How can a small helical protein grip a surface of strands and loops where greasy, polar and charged side chains lie side by side? Covering nonpolar atoms is generally favorable, but any polar group that loses its water needs a new partner. That is the problem posed by this site on a DUF3168 domain-containing protein from Bifidobacterium.

Target sequence: MLSIETTLVQFLNRQPELTGIPVSTDVPPQRPERFVTVERVGGDETPFTDHPMLAIQCWGTSRMQASFLAQRVKTLLERATRIPAVARVRIESTLNDPLDEHTPRYQITAELTVHKHM

Starting minibinder, 71 residues: SAADEFIDRLYEKEQEVVAEGPENYEGAIKAMLAVLKKFAEEEIEDEEEREKKWKWALLIARSIKEYFAAQ

Predicted complex (target, then binder):
């Protein structure tokens, strides 16, 4: 059973709107000019469902490029309910979150509702 | 949205069914599904979303039944 992080990474990597923009759980050792990372940062669970809180970070060469990437990724996250185990995606926030003054990045915080045994 | 609210209501009902325990869960599941079906038919206008949410409720109902049957 794949983690929700891996599942979402695979889903996003299949989207044609992200051609040439890799999605991963870890920051690649050689950073592309634009890329997306997915990390679980919290969430509750019941015996049957999981409610992961995900930080989805959109990295670019400028603040504007990171922001445009984040807008695109948000649209694609609405498609994630096409994944059988995913019942709902709720976007909690989108914010400018640079790693440092030279590393532009936007963060989407999303809560998913996921079936635990799929 | 109504589809989002359906998921919140399913979560609340799921907890109520589990609380009924091994002797009463089947009746509680039926009551849960009846309430959720009515809500879906009345409030979720988009047929595709309604069908997806209903399938999710049936999946949860099956999981609860299997959980208690294994006890």

Every structure and every verdict on binding here comes from prediction, and none has been measured. Each candidate is made from the working design, the best so far, and compared with it. The starting design has no reliably predicted position on the target, so its residues cannot be assigned contacts.

Candidate 1. What happens when L59E replaces the binder's Leu59, in helix 3, with an acidic side chain?

Result: The ranking is about the same. The binder still has no dependable placement, and the substitution is left behind.

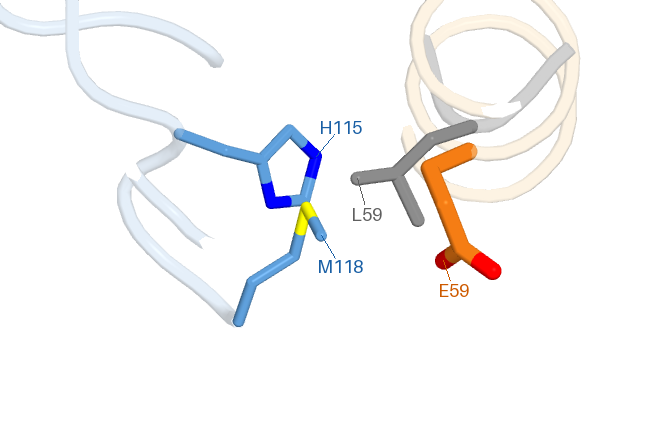
L59E is shown with target His115 and Met118, with the old side chain gray, the new one orange and target residues blue. The close-ups each come from a single predicted structure, whose polar contacts are dashed; the text counts only contacts that most of the models share.

Candidate 2. How does L59M fare, keeping that position nonpolar but making it more flexible?

Result: Predicted binding is essentially unchanged. Methionine settles the binder no better than glutamate does, so Leu59 stays.

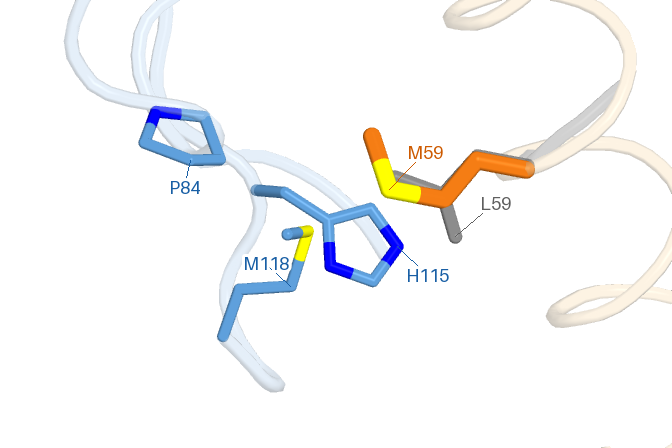
L59M is shown with target Pro84, His115 and Met118.

Candidate 3. What follows from E14W, which trades the binder's Glu14 in helix 1 for a large aromatic ring system?

Result: It ranks about level with the working design. The added surface brings no clear binding mode, and Glu14 remains.

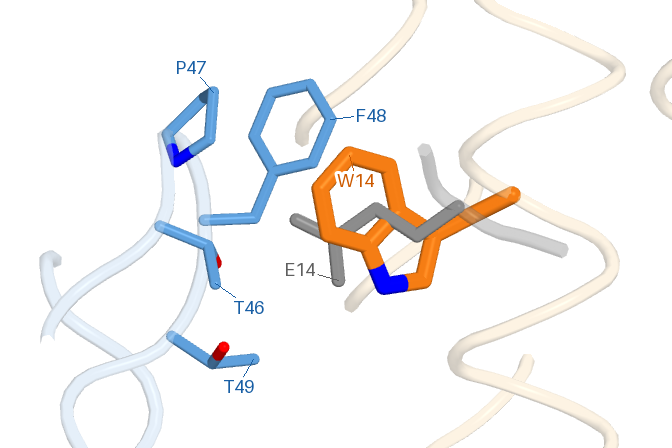
E14W is shown with target Thr46, Pro47, Phe48 and Thr49.

Candidate 4. D4T removes a charge from binder helix 1, while I64Y puts an aromatic ring on helix 3. What is their joint effect?

Result: Neither a gain nor a loss is predicted, and neither substitution is kept. The placement stays uncertain, and their separate effects are unknown.

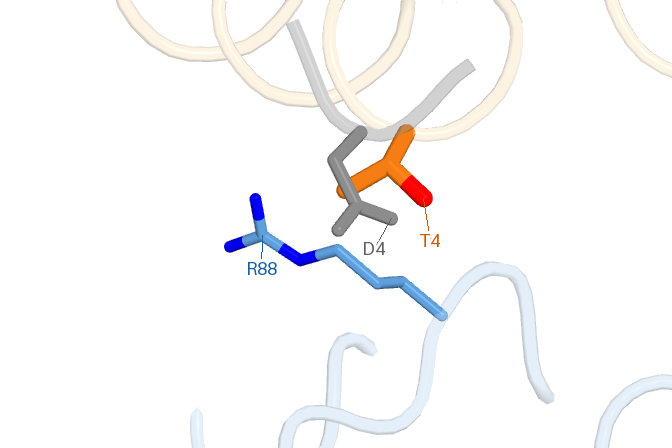
D4T is shown with target Arg88.

Candidate 5. What does I7E do by putting a charge in place of the binder's nonpolar Ile7, in helix 1?

Result: It is expected to reduce affinity. The position may prefer an uncharged side chain, though there are no trustworthy contacts to confirm that.

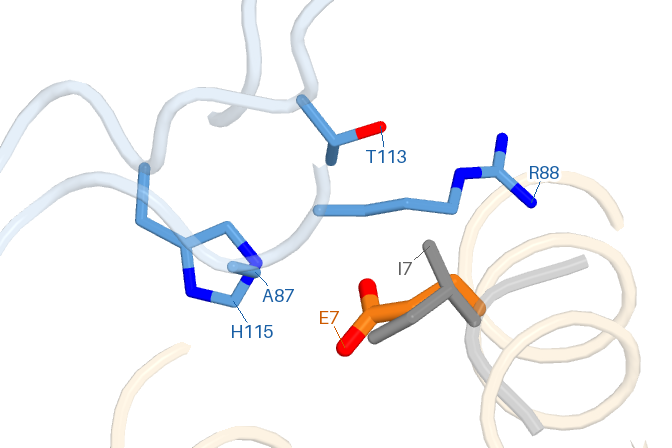
I7E is shown with target Ala87, Arg88, Thr113 and His115.

Candidate 6. How does the binder respond to E14Y, a phenol in place of the Glu14 carboxylate?

Result: This candidate ranks lower. With no settled complex, it is unclear why tyrosine costs something where tryptophan does not.

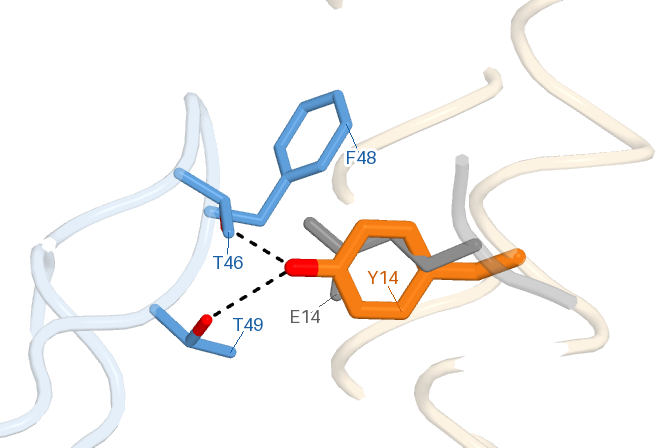
E14Y is shown with target Thr46, Phe48 and Thr49.

Candidate 7. What if D4G removes the side chain of the binder's Asp4 altogether?

Result: A loss is predicted. Glycine tends to loosen helices, which is a possible cause, but the binder remains unplaced and contacts offer no explanation.

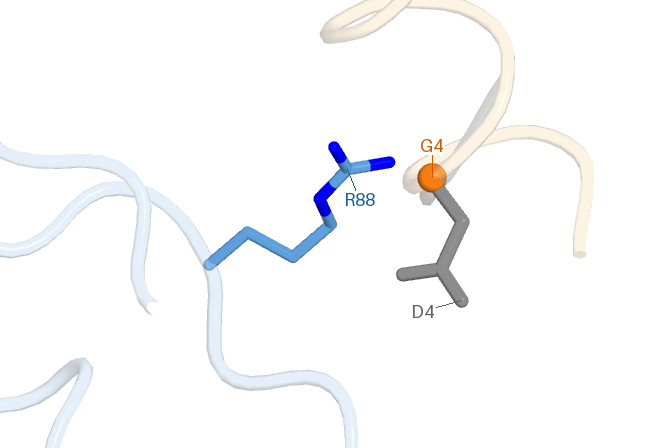
D4G is shown with target Arg88.

Candidate 8. What comes of I7Y, which exchanges the binder's branched Ile7 for a larger, flatter side chain?

Result: The ranking hardly moves, and no definite interface appears. The starting sequence is still the working design.

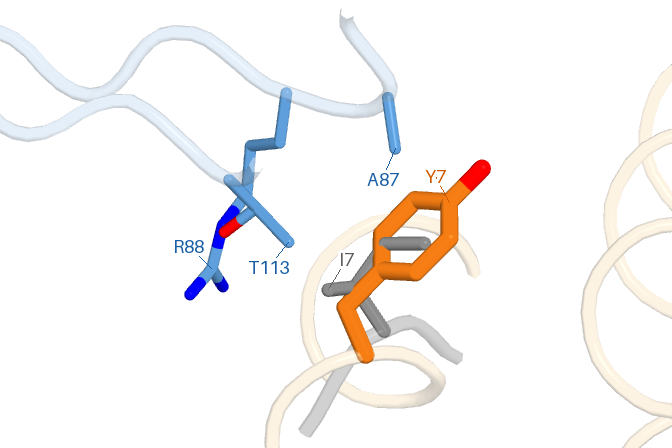
I7Y is shown with target Ala87, Arg88 and Thr113.

Candidate 9. What happens when Y11E turns the binder's aromatic Tyr11, in helix 1, into a glutamate?

Result: The substitution is predicted to boost binding and enters the working design. The binder now takes a defined position, with Glu11 hydrogen bonding to target Thr49 and His51. A carboxylate can accept hydrogen bonds from both a hydroxyl and an imidazole, so it probably suits these polar strand residues better than a bulky ring does.

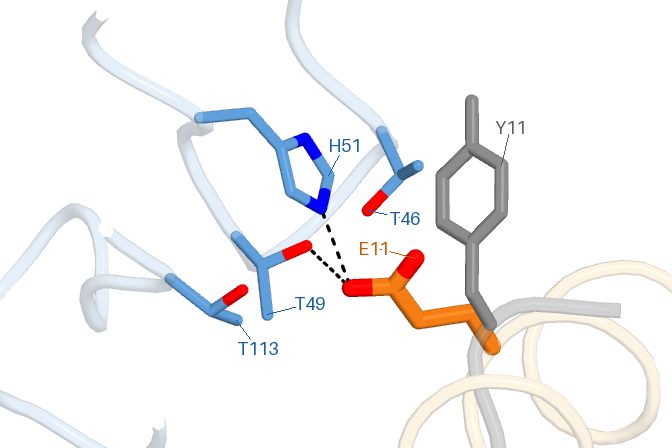
Y11E is shown with target Thr46, Thr49, His51 and Thr113.

Candidate 10. The binder's Asp8, in helix 1, forms a salt bridge with target Arg88. What is the effect of D8A?

Result: Affinity is expected to fall, so Asp8 stays. Ala8 makes no lasting contact. Binder Asp4 loses its backbone hydrogen bond to Arg88, binder Ile7 no longer rests against that arginine, and binder Glu14 loses its hydrogen bond to the backbone of target Phe48. A new hydrogen bond from binder Lys52 to the backbone of target Thr81 apparently cannot compensate. The salt bridge may help hold helix 1 in place in this design.

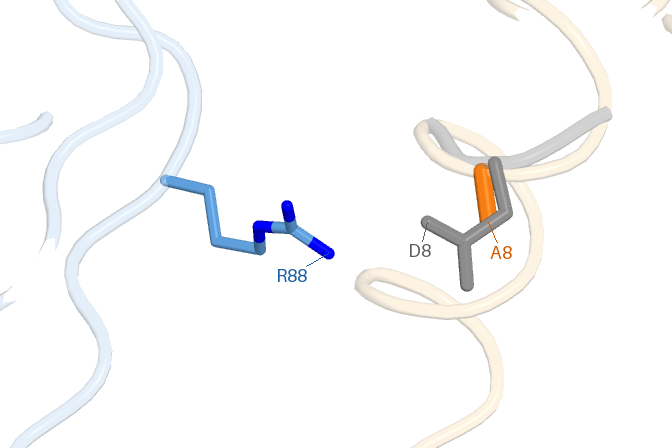
D8A is shown with target Arg88.

Candidate 11. Binder Ile7 lies against target Arg88, while binder Ser63, in helix 3, touches target Phe48 and hydrogen bonds to target His115. How do I7M and S63L fare together?

Result: They bring a large predicted loss and are discarded. The binder no longer has a reliable placement. Leucine cannot make serine's hydrogen bond and may crowd its neighbors, but methionine could share the blame.

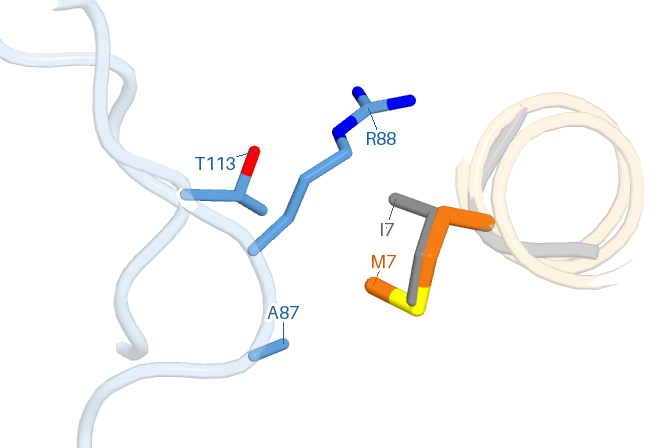
I7M is shown with target Ala87, Arg88 and Thr113.

Candidate 12. Binder Asp8 pairs with target Arg88, and binder Glu11 hydrogen bonds to target Thr49 and His51. What follows when D8N neutralizes the first and E11D shortens the second?

Result: The candidate ranks far lower, and its position on the target becomes uncertain. Asparagine cannot form a salt bridge, and aspartate may fall short of glutamate's partners. Either or both could be responsible, and neither is kept.

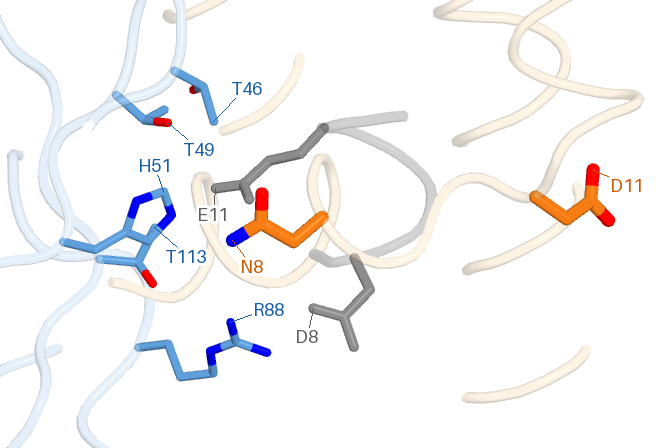
E11D and D8N are shown with target Thr49, His51 and Arg88, with the variant laid onto the earlier design's pose.

Candidate 13. In binder helix 3, Lys52 hydrogen bonds to target Thr81, and Trp56 sits against target Thr49, Ala85, Ala87, Val114 and His115. What do K52V and W56F do together?

Result: The pair is expected to enhance affinity, and both join the working design. Val52 nestles against target Thr81 and Ala87, while Phe56 keeps all of tryptophan's partners. Binder Ile60 now meets target Phe48 and Thr49. The salt bridge to target Arg88 passes from binder Asp8 to Asp4, which gives up its earlier packing and backbone hydrogen bond there. Smaller nonpolar side chains may let helix 3 fit more closely, though neither substitution can be credited alone.

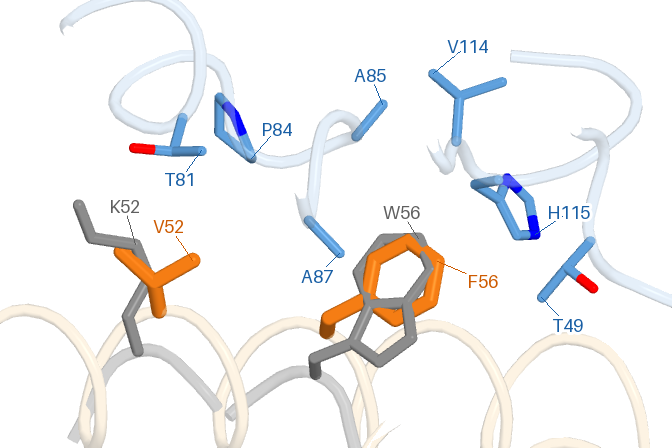
W56F and K52V are shown with target Thr49, Thr81, Ala85, Ala87, Val114 and His115.

Candidate 14. Binder Ser63 contacts target Phe48 and hydrogen bonds to target His115. What does an acid do here, in S63D?

Result: It is predicted to diminish binding, and serine stays. Asp63 keeps both interactions and adds packing against His115, so the contacts do not explain the loss. One possibility is the cost of stripping water from a charge beside a phenyl ring.

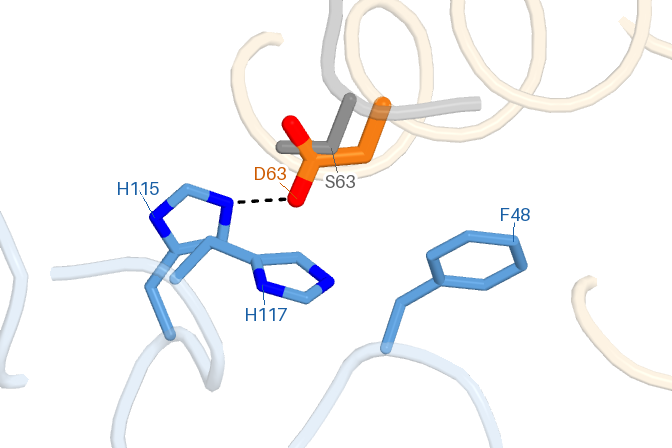
S63D is shown with target Phe48, His115 and His117.

Candidate 15. The binder's Gln15, in helix 1, only grazes target Thr46. What happens with Q15F?

Result: The ranking drops sharply, and Gln15 is retained. The binder loses its defined placement, which so faint an original contact does not explain. A rigid ring may intrude on the polar contacts of nearby binder Glu11 and Glu14.

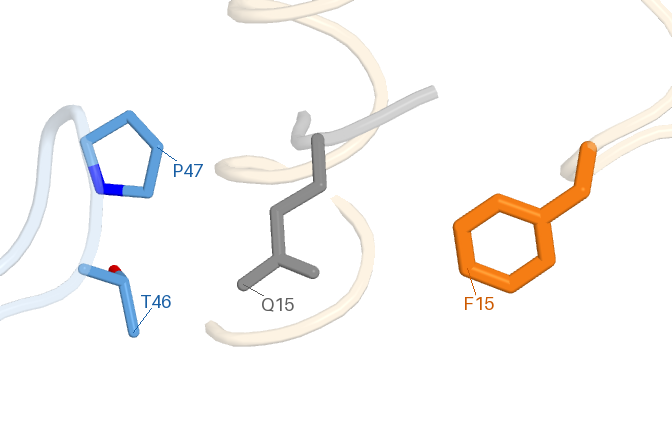
Q15F is shown with target Thr46 and Pro47, with the variant laid onto the earlier design's pose.

Candidate 16. Binder Ile7 now makes only glancing contact with target Ala87, Arg88 and Thr113. How does its isomer perform, in I7L?

Result: This is a predicted gain, and the working design takes it up. Leu7 packs against all of those residues. Binder Phe56 reaches target Thr113, and binder Glu14 gains a hydrogen bond to target Thr49. Binder Glu11 trades its own bond to Thr49 for packing, while binder Ile60 loses touch with that threonine. Shape is the likely reason, since leucine branches farther from the backbone and also favors helices more than isoleucine does.

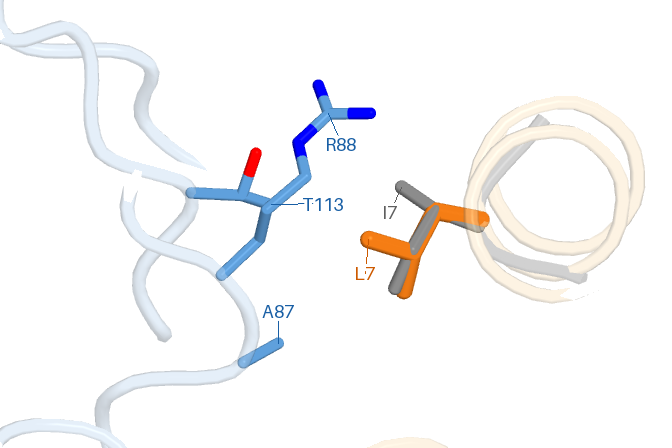
I7L is shown with target Ala87, Arg88 and Thr113.

Candidate 17. Binder Ser63 and Tyr67, both in helix 3, lie against target Phe48, and the serine also hydrogen bonds to target His115. What comes of combining S63D with Y67L?

Result: The combination ranks lower and is dropped. Asp63 again keeps serine's contacts and packs against His115, but Leu67 scarcely reaches Phe48. Binder Glu11 loses its packing with target Thr49, and binder Glu14 loses hydrogen bonds to target Thr46 and the Phe48 backbone. Thinner coverage of Phe48 may contribute, but S63D alone was already a predicted loss, so the share due to Y67L is unknown.

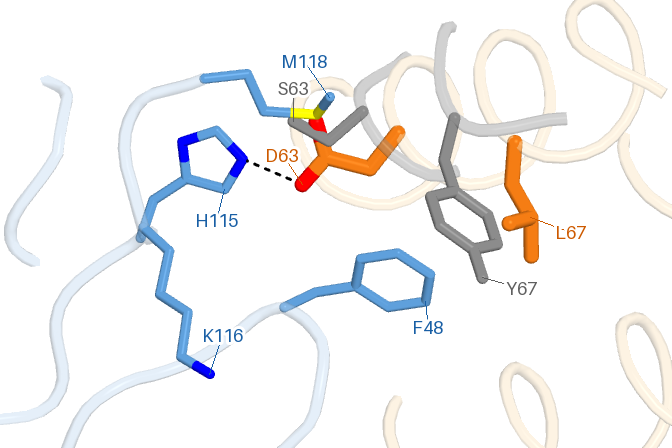
S63D and Y67L are shown with target Phe48, His115, Lys116 and Met118.

The best design overall is candidate 16, which carries I7L, Y11E, K52V and W56F. It ranks far higher than the start, and its interface is predicted with confidence.

Final sequence: SAADEFLDRLEEKEQEVVAEGPENYEGAIKAMLAVLKKFAEEEIEDEEEREVKWKFALLIARSIKEYFAAQ

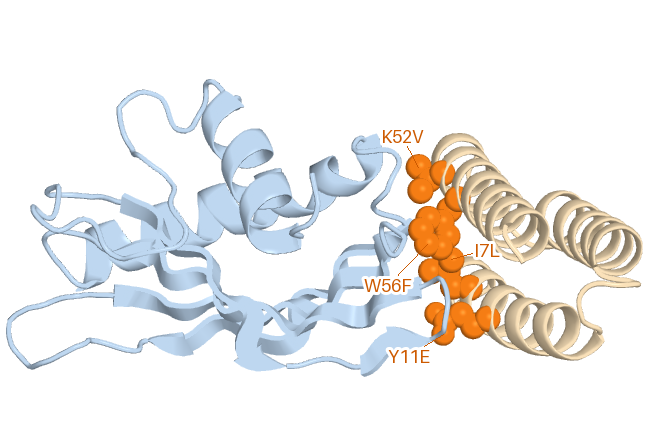
The whole final complex is shown with the target pale blue, the binder pale orange and side chains that differ from the start as orange spheres.

For this target, the predictions favor a binder whose helix 1 supplies most of the polar contacts. Glutamate at position 11 hydrogen bonds to target His51 and rests against Thr49. Glutamate at 14 bonds to target Thr46, Thr49 and the Phe48 backbone, and aspartate at 4 pairs with target Arg88 and Arg90. Among these acids, leucine at 7 fits against target Ala87, Arg88 and Thr113.

On helix 3, they favor mostly nonpolar packing. Binder Val52 and Phe56, tested only together, cover the target's Ala87 and its surroundings, and binder Leu59 meets target Pro84. Binder Ile60, Ser63, Ile64 and Tyr67 gather around target Phe48, joined by Val18 from helix 1. Position 63 appears to suit a small, neutral side chain that can hydrogen bond to target His115.

The predictions argue against an acid at binder position 7 or 63, glycine at 4, alanine at 8, tyrosine at 14 and phenylalanine at 15. They also strongly disfavor I7M with S63L and D8N with E11D, pairs that each alter a side chain making a specific polar contact.